# A nanobody against the helix and strand surface of TsaE

A glutamate on a target helix, met by three side chains of the starting nanobody, marks this site on the tRNA threonylcarbamoyladenosine biosynthesis protein TsaE from Coprothermobacter. All structures and outcomes here come from computational assessment of the interface, not from experiment.

Target sequence: MIKACTPEETVEAGSTFATNLKKGDLVLLFGVLGAGKTTFIRGVARHLAPGAKVSSPSFNLLKIYNMPDGGHLYHLDFYRVSSIKELWDIRLEEFLEDGLVVVEWPGRFPDLLSLSHWKVIFKVLEDDCRCITFTKYS

Starting nanobody (VHH): QVQLVETGGGLVQAGGSLRLSCATSGFTVSKHIVGWYRQAPGKERELVASIFSSGRTNYADSVKGRFTISRDNAKNTISLEMNSLKPDDTAVYYCNIGFIPPSSSGNWGQGTQVTVSS

Here is the predicted structure of the unmutated complex.
């Protein structure tokens, strides 16, 4: 686990974490609104997809960032998803064949937890720092 | 490719001190969170100290106040000063970028053995 106390430290944690990622990896990000999930993904993209302009997909569900090797970083945000039917059009297995998938608000779809994934939990601390914990599930 | 060479381990008595060093190539220590890990027999590798590019540090509770991580950006090296060593600190020590999964098989050095006798 890592304690990050500024937005840049959260970006740096994301960039450092991204060195562990390979094509086919699924990353599930848990935490309250404003806990630093999108900021962390900005760090992941800084390492994997330099030049990408990362922001929350929220209304669009999905953003795609191009990687230099021709693969993609798929950024999903389930915050505004109201039903499971909205996710039937998502071809997650195809995304995992083509690149890496990072998901904000994955709790809307517990079935994602049955796949191999990284579980990343953001906890806001009393001093406005973030405790970021990482667990790999196979 | 990334290469990591840990040195400075050895056998010491409880209460003793050691200074570990890590020579790195294939990445820039100033651009990543970097850290020291340890692995005791039969246990998973654990992160014991880390340092941000800003110089801010984090320590596991078991080593806080006794261990000091530092880096030399010009030499691309990472160091761990260990004081007041305890038998429970006996492990192989590894450097790497900030947080590497215990199951990762890539980008680890051979490590350096630290043995603390009572």
């Amino acid at each position: 686990m890592i304690k990050a106390c500024t937005p840049e430290e959260t970006v740096e944690a994301g960039s450092t974490f991204a060195t562990n990622l390979k094509k086919g990896d699924l990353v599930l990000l848990f935490g309250v609104l404003g806990a630093g999930k999108t900021t962390f993904i900005r760090g992941v993209a800084r390492h994997l997809a330099p030049g990408a302009k990362v922001s929350s997909p929220s209304f669009n569900l999905l953003k795609i960032y191009n990687m230099p090797d021709g693969g993609h970083l798929y950024h999903l945000d389930f915050y505004r998803v109201s039903s499971i039917k909205e996710l039937w059009d998502i071809r997650l297995e195809e995304f995992l064949e083509d690149g890496l998938v990072v998901v904000e608000w994955p709790g809307r779809f517990p079935d994602l937890l049955s796949l191999s994934h990284w579980k990343v939990i953001f906890k806001v601390l009393e001093d406005d720092c973030r405790c970021i914990t990482f667990t790999k599930y196979s | 490719q990334v290469q990591l060479v840990e040195t400075g381990g050895g056998l010491v008595q409880a209460g003793g001190s050691l200074r570990l060093s890590c020579a790195t190539s294939g990445f820039t220590v100033s651009k990543h969170i970097v850290g020291w890990y340890r692995q005791a027999p039969g246990k998973e590798r654990e992160l014991v100290a880390s340092i941000f590019s800003s110089g801010r540090t984090n320590y596991a509770d078991s080593v806080k106040g006794r261990f000091t991580i530092s880096r030399d950006n010009a030499k691309n090296t990472i160091s761990l000063e260990m004081n007041s060593l305890k038998p429970d600190d006996t492990a192989v020590y590894y450097c790497n970028i900030g947080f590497i999964p215990p199951s990762s098989s890539g980008n680890w050095g051979q490590g350096t053995q630290v043995t603390v006798s009572s």

Numbering runs sequentially along each chain and follows no antibody scheme. The glutamate is Glu12, and its partners are binder Ile33 in CDR1 and Phe52 and Ser53 in CDR2. Nearby, binder Arg56 forms a salt bridge with target Glu9, while Phe99 in CDR3 lies against target Ile2, Thr16, Phe17 and Phe134.

## CDR1 beside target His47

Trial 1 makes the replacement p.His32Tyr, at a binder histidine that only grazes target Glu12, Thr16, Thr19 and His47. The variant is predicted to bind much more tightly and becomes the best design so far. Tyr32 rests against target Ser15, Thr19 and His47 and hydrogen-bonds to His47. Elsewhere, binder Lys31 gains packing and a backbone hydrogen bond with target Arg46, and binder Ser54 bonds to target Glu9, although binder Pro101 leaves target Trp118. The longer aromatic side chain probably fills a space that histidine cannot.

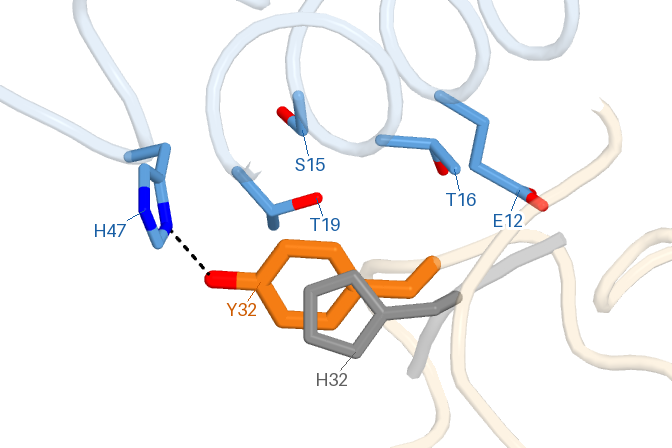
The p.His32Tyr site, with the old side chain in gray, the new one in orange and target Glu12, Ser15, Thr16, Thr19 and His47 in blue. The close-ups each come from a single predicted structure, whose polar contacts are dashed; the text goes by what most predictions agree on, which may be fewer bonds.

## CDR2 over the target's glutamates

With Tyr32 in place, trial 2 tests p.Ser53Arg, where the serine has a backbone hydrogen bond to target Glu12. This design is predicted to bind much more weakly. Arg53 keeps the bond and leans on Glu12, but binder Lys31 loses its hold on target Arg46. A positive charge looks well suited to a glutamate, yet arginine's bulk may displace the neighboring loop.

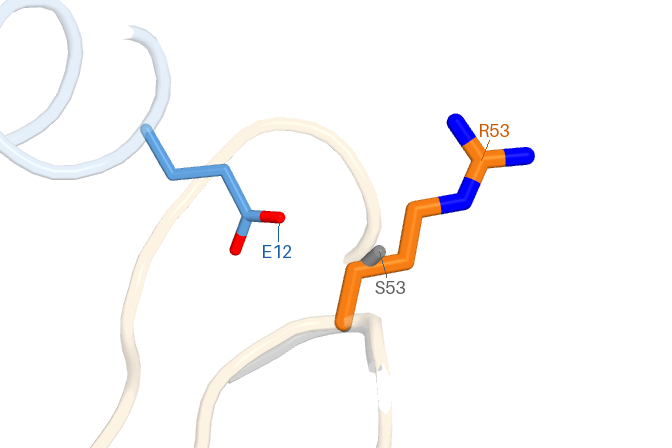
Binder p.Ser53Arg beside target Glu12.

Trial 3 changes the same serine, with its bond to Glu12, by p.Ser53Asp. Predicted binding is much weaker, and the nanobody cannot be placed reliably. Repulsion from the target's glutamates is a plausible cause. Taken with the arginine result, this suggests that the position needs a small, neutral residue, and Ser53 stays.

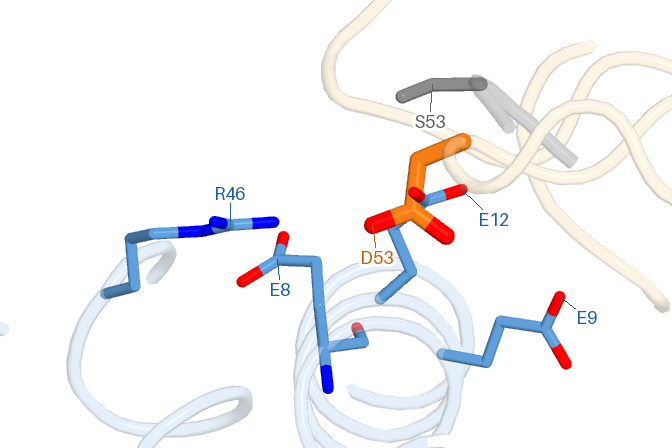
Binder p.Ser53Asp laid onto the earlier design's pose, with target Glu8, Glu9, Glu12 and Arg46.

In trial 4, p.Phe52Tyr adds a hydroxyl to a ring that contacts target Ile2, Glu9 and Glu12. The variant is predicted to bind more weakly than the best design so far. Tyr52 retains both glutamates and hydrogen-bonds to the backbone of target Lys3, but loses Ile2. Binder Pro101 regains target Trp118, while binder Phe99 leaves target Thr16. The new bond apparently does not repay the altered packing or the cost of taking a hydroxyl out of water.

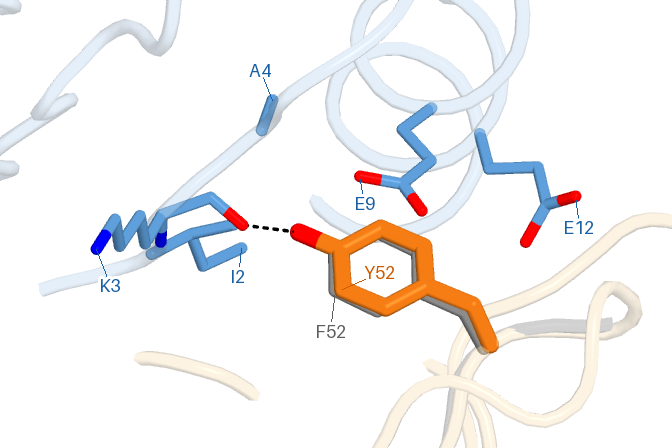
Binder p.Phe52Tyr among target Ile2, Lys3, Ala4, Glu9 and Glu12.

Trial 5, p.Phe52Arg, exchanges that ring over Ile2 and the two glutamates for a positive side chain. The nanobody is predicted to bind much more weakly, with no dependable arrangement from which to read contacts. The ring may matter as a flat cover for the glutamates' carbon stems, a role that opposite charge does not fill.

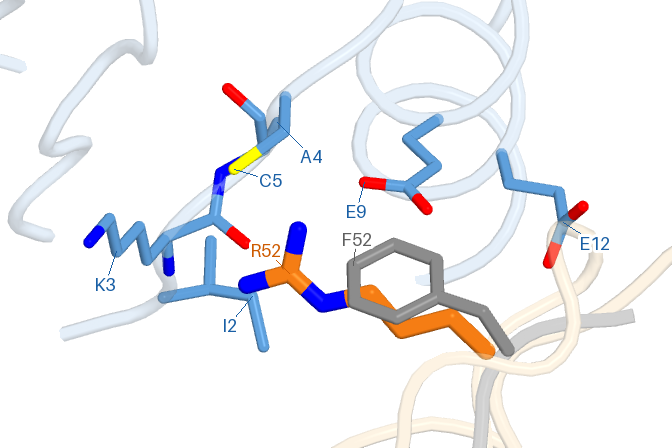
Binder p.Phe52Arg superposed on the earlier pose, with target Ile2, Lys3, Ala4, Cys5, Glu9 and Glu12.

Trial 6 puts p.Phe52Lys at the same spot, where phenylalanine meets Ile2, Glu9 and Glu12. Much weaker binding is again predicted, and the geometry of the complex is uncertain. Neither flexible cation seems able to stand in for the ring, so Phe52 is retained.

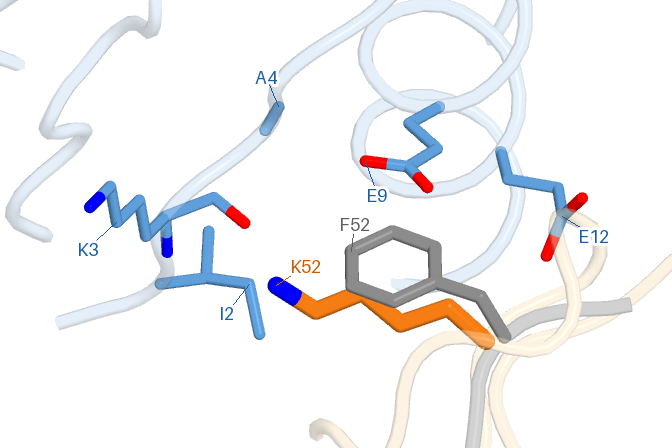
Binder p.Phe52Lys superposed on the earlier pose, with target Ile2, Lys3, Ala4, Glu9 and Glu12.

## CDR1 and CDR3 along the target's threonines

Trial 7 introduces p.Tyr32Leu, removing the tyrosine that touches target Ser15 and Thr19 and both touches and bonds to His47. The design is predicted to bind more weakly and is set aside. Leu32 reaches target Ser15, Thr16 and Thr19, but not His47. Binder Lys31 also loses its packing against target Arg46, and binder Ser54 its bond to target Glu9. Leucine seems able to cover the helix but too short to span the gap to His47.

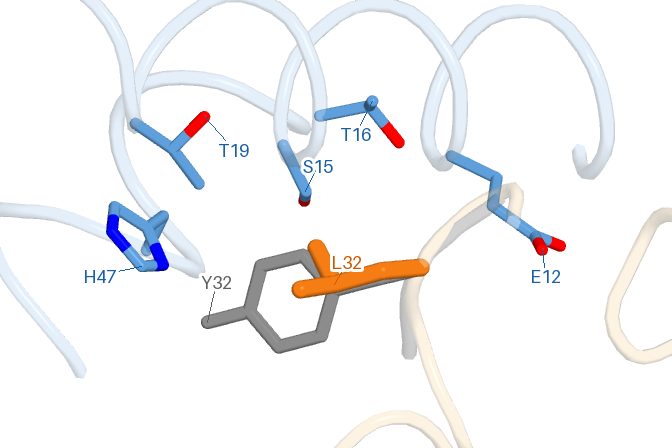
Binder p.Tyr32Leu with target Glu12, Ser15, Thr16, Thr19 and His47.

Trial 8, p.Gly98Val, gives a side chain to a CDR3 glycine that just skims target Thr16. It is predicted to bind more tightly, and Val98 joins Tyr32 in the best design so far. The valine itself still makes little contact, but its neighbors shift. Binder Ile97 gains target Thr19, and binder Ile100 takes over target Ile2 and Thr16 from Phe99, while binder Phe52 also releases Ile2. A branched residue restricts the backbone far more than glycine does, so the benefit may come from reshaping the loop.

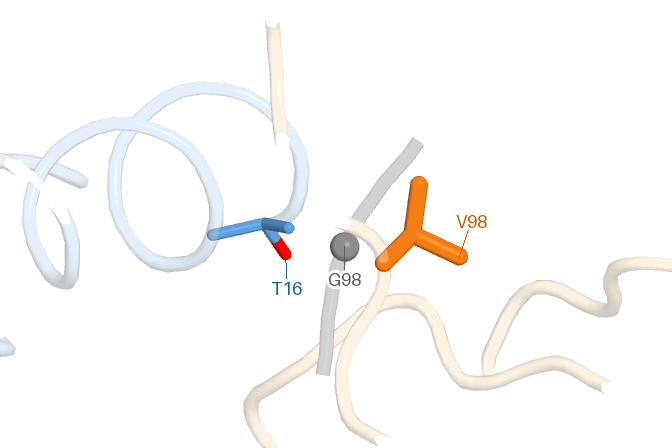
Binder p.Gly98Val near target Thr16.

Trial 9 applies p.Ile97Thr to the isoleucine now resting on target Thr19. The prediction is for much weaker binding, so Ile97 remains. Thr97 only brushes target Thr16 and Thr19, and binder Ile100 loses Thr16. The smaller, more polar side chain probably gives up nonpolar contact that also steadies the rest of the loop.

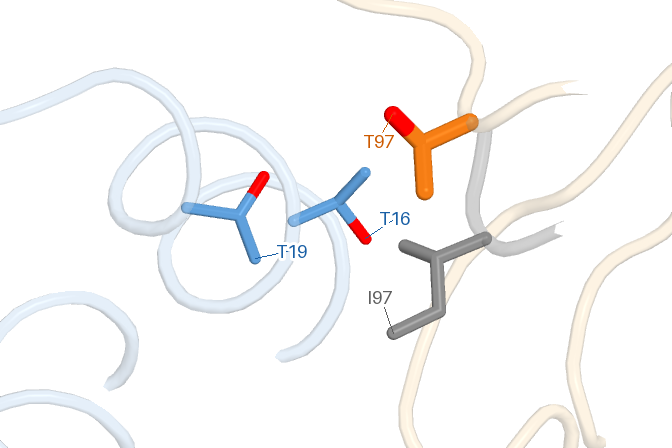
Binder p.Ile97Thr opposite target Thr16 and Thr19.

## CDR2 at target Glu9 and CDR1 at target Arg46

In trial 10, p.Phe52Leu replaces the ring, which at this stage contacts target Glu9 and Glu12. The variant is predicted to bind much more weakly and is not kept. Leu52 touches both glutamates, and binder Ser54 adds packing against Glu9, so the contacts alone do not explain the loss. Aromatic shape may count for more here than hydrophobicity alone.

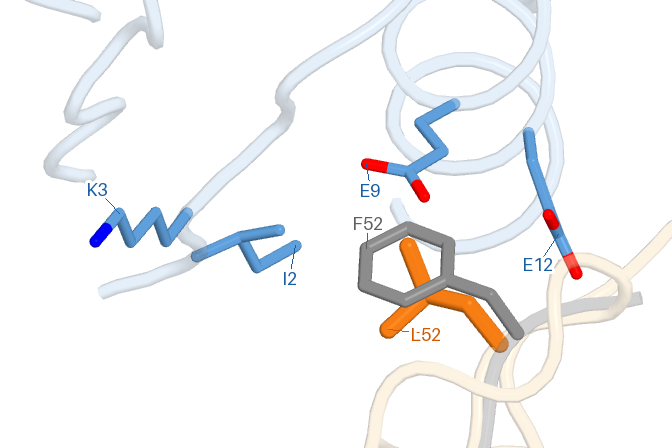
Binder p.Phe52Leu with target Ile2, Lys3, Glu9 and Glu12.

Trial 11 makes p.Lys31Arg, at a lysine that lies against target Arg46 and forms a backbone hydrogen bond with it. The design is predicted to bind about as tightly as before, and Lys31 stays. Arg31 preserves both interactions while bringing its positive charge close to that of Arg46. The backbone bond needs no particular side chain, which may explain the tolerance.

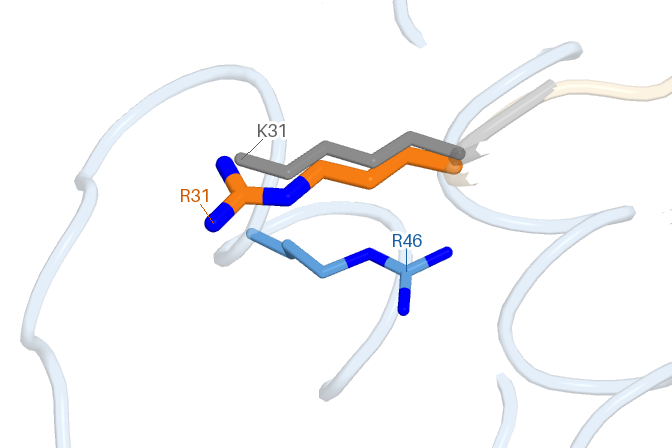
Binder p.Lys31Arg beside target Arg46.

## The helix face from target Ser15 to Thr19

Trial 12 tests p.Val98Thr, where the valine has only glancing contact with target Thr16. It is predicted to bind much more weakly than the best design so far. Thr98 is just as marginal a partner, and no change in contacts accounts for the result. Because threonine is also branched, valine's advantage probably depends on its nonpolar character too, perhaps through packing within the nanobody.

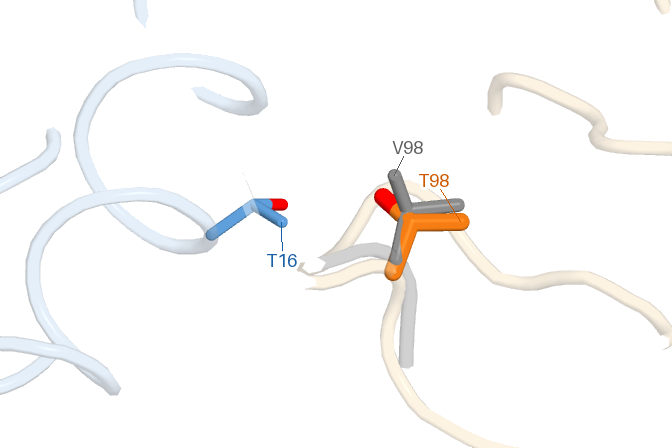
Binder p.Val98Thr near target Thr16.

Trial 13, p.Tyr32Phe, removes the hydroxyl from the tyrosine that bonds to target His47 and lies against Ser15, Thr19 and His47. Weaker binding is predicted. Phe32 keeps the packing and loses only the hydrogen bond, which suggests that the hydroxyl makes a contribution of its own.

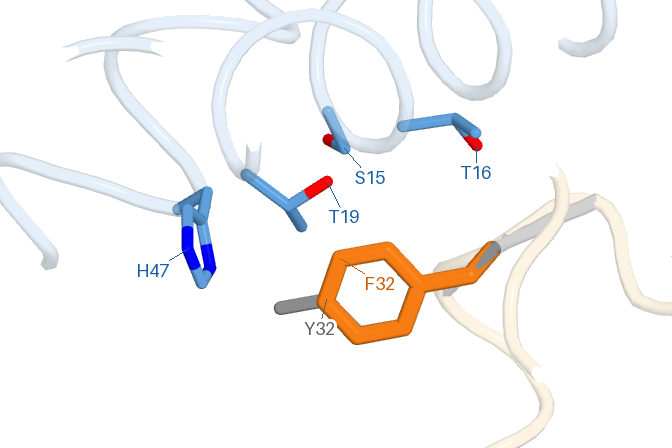
Binder p.Tyr32Phe with target Ser15, Thr16, Thr19 and His47.

In trial 14, p.Tyr32Ser retains a hydroxyl but removes the ring that meets target Ser15, Thr19 and His47. The variant is predicted to bind much more weakly, and its placement on the target is unresolved. Serine is presumably too short to fill the space or reach His47.

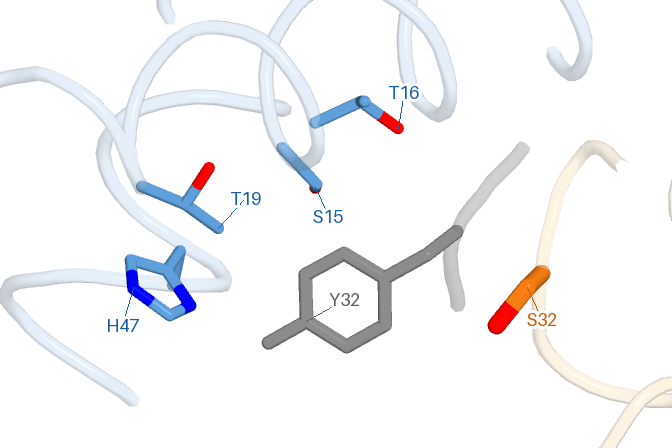
Binder p.Tyr32Ser laid onto the earlier pose, with target Ser15, Thr16, Thr19 and His47.

Trial 15, p.Tyr32Gln, sets an amide where the tyrosine spans the same target residues and bonds to His47. This design is also predicted to bind much more weakly, and it yields no trustworthy model of the complex. Glutamine can form hydrogen bonds, but it likely lacks the rigid, broad surface this position needs.

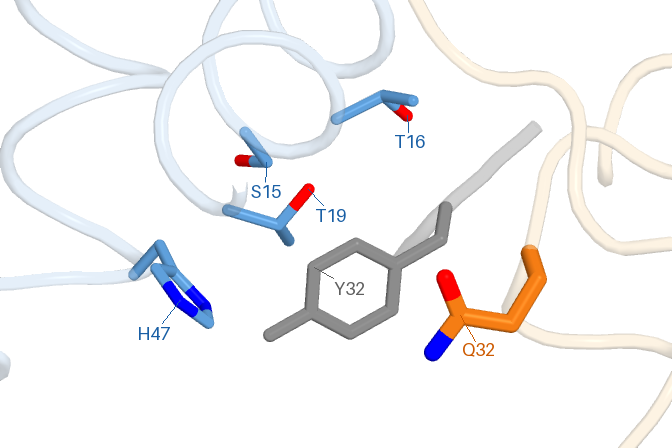
Binder p.Tyr32Gln laid onto the earlier pose, with target Ser15, Thr16, Thr19 and His47.

## The whole interface

The best design overall comes from trial 8 and carries p.His32Tyr and p.Gly98Val. It is predicted to bind much more tightly than the starting nanobody, and its interface is modelled with confidence.

Final sequence: QVQLVETGGGLVQAGGSLRLSCATSGFTVSKYIVGWYRQAPGKERELVASIFSSGRTNYADSVKGRFTISRDNAKNTISLEMNSLKPDDTAVYYCNIVFIPPSSSGNWGQGTQVTVSS

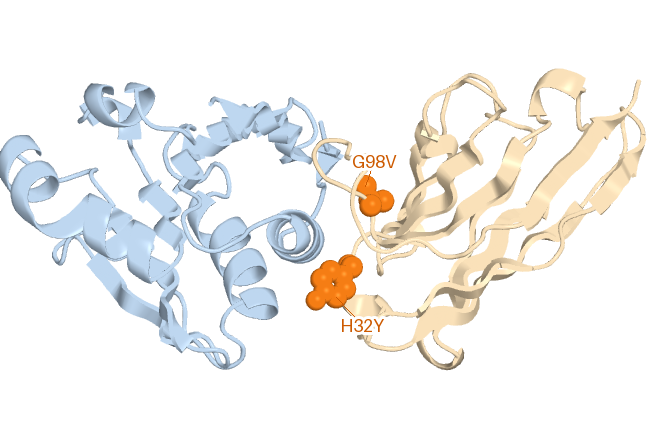
The final complex, with the target in pale blue, the binder in pale orange and the side chains from p.His32Tyr and p.Gly98Val as orange spheres.

In CDR1, the predictions favor tyrosine at position 32, with a ring for target Ser15 and Thr19 and a hydroxyl for His47, while position 31 accepts lysine or arginine. In CDR2 they favor phenylalanine at 52 and a small, neutral serine at 53. In CDR3 they favor nonpolar, branched Ile97 and Val98.

Several other binder residues carry the modelled interface but are never varied. Ile33 covers target Ile2, Glu12, Ala13 and Thr16, Arg56 pairs with target Glu9, and Ile100 meets target Ile2, Thr16 and Phe134 and makes a backbone hydrogen bond to Asn20.

The predictions argue against charged residues at binder positions 52 and 53, however inviting the target's glutamates look. They also disfavor leucine or tyrosine at 52, threonine at 97 or 98, and the loss of either the ring or the hydroxyl at 32.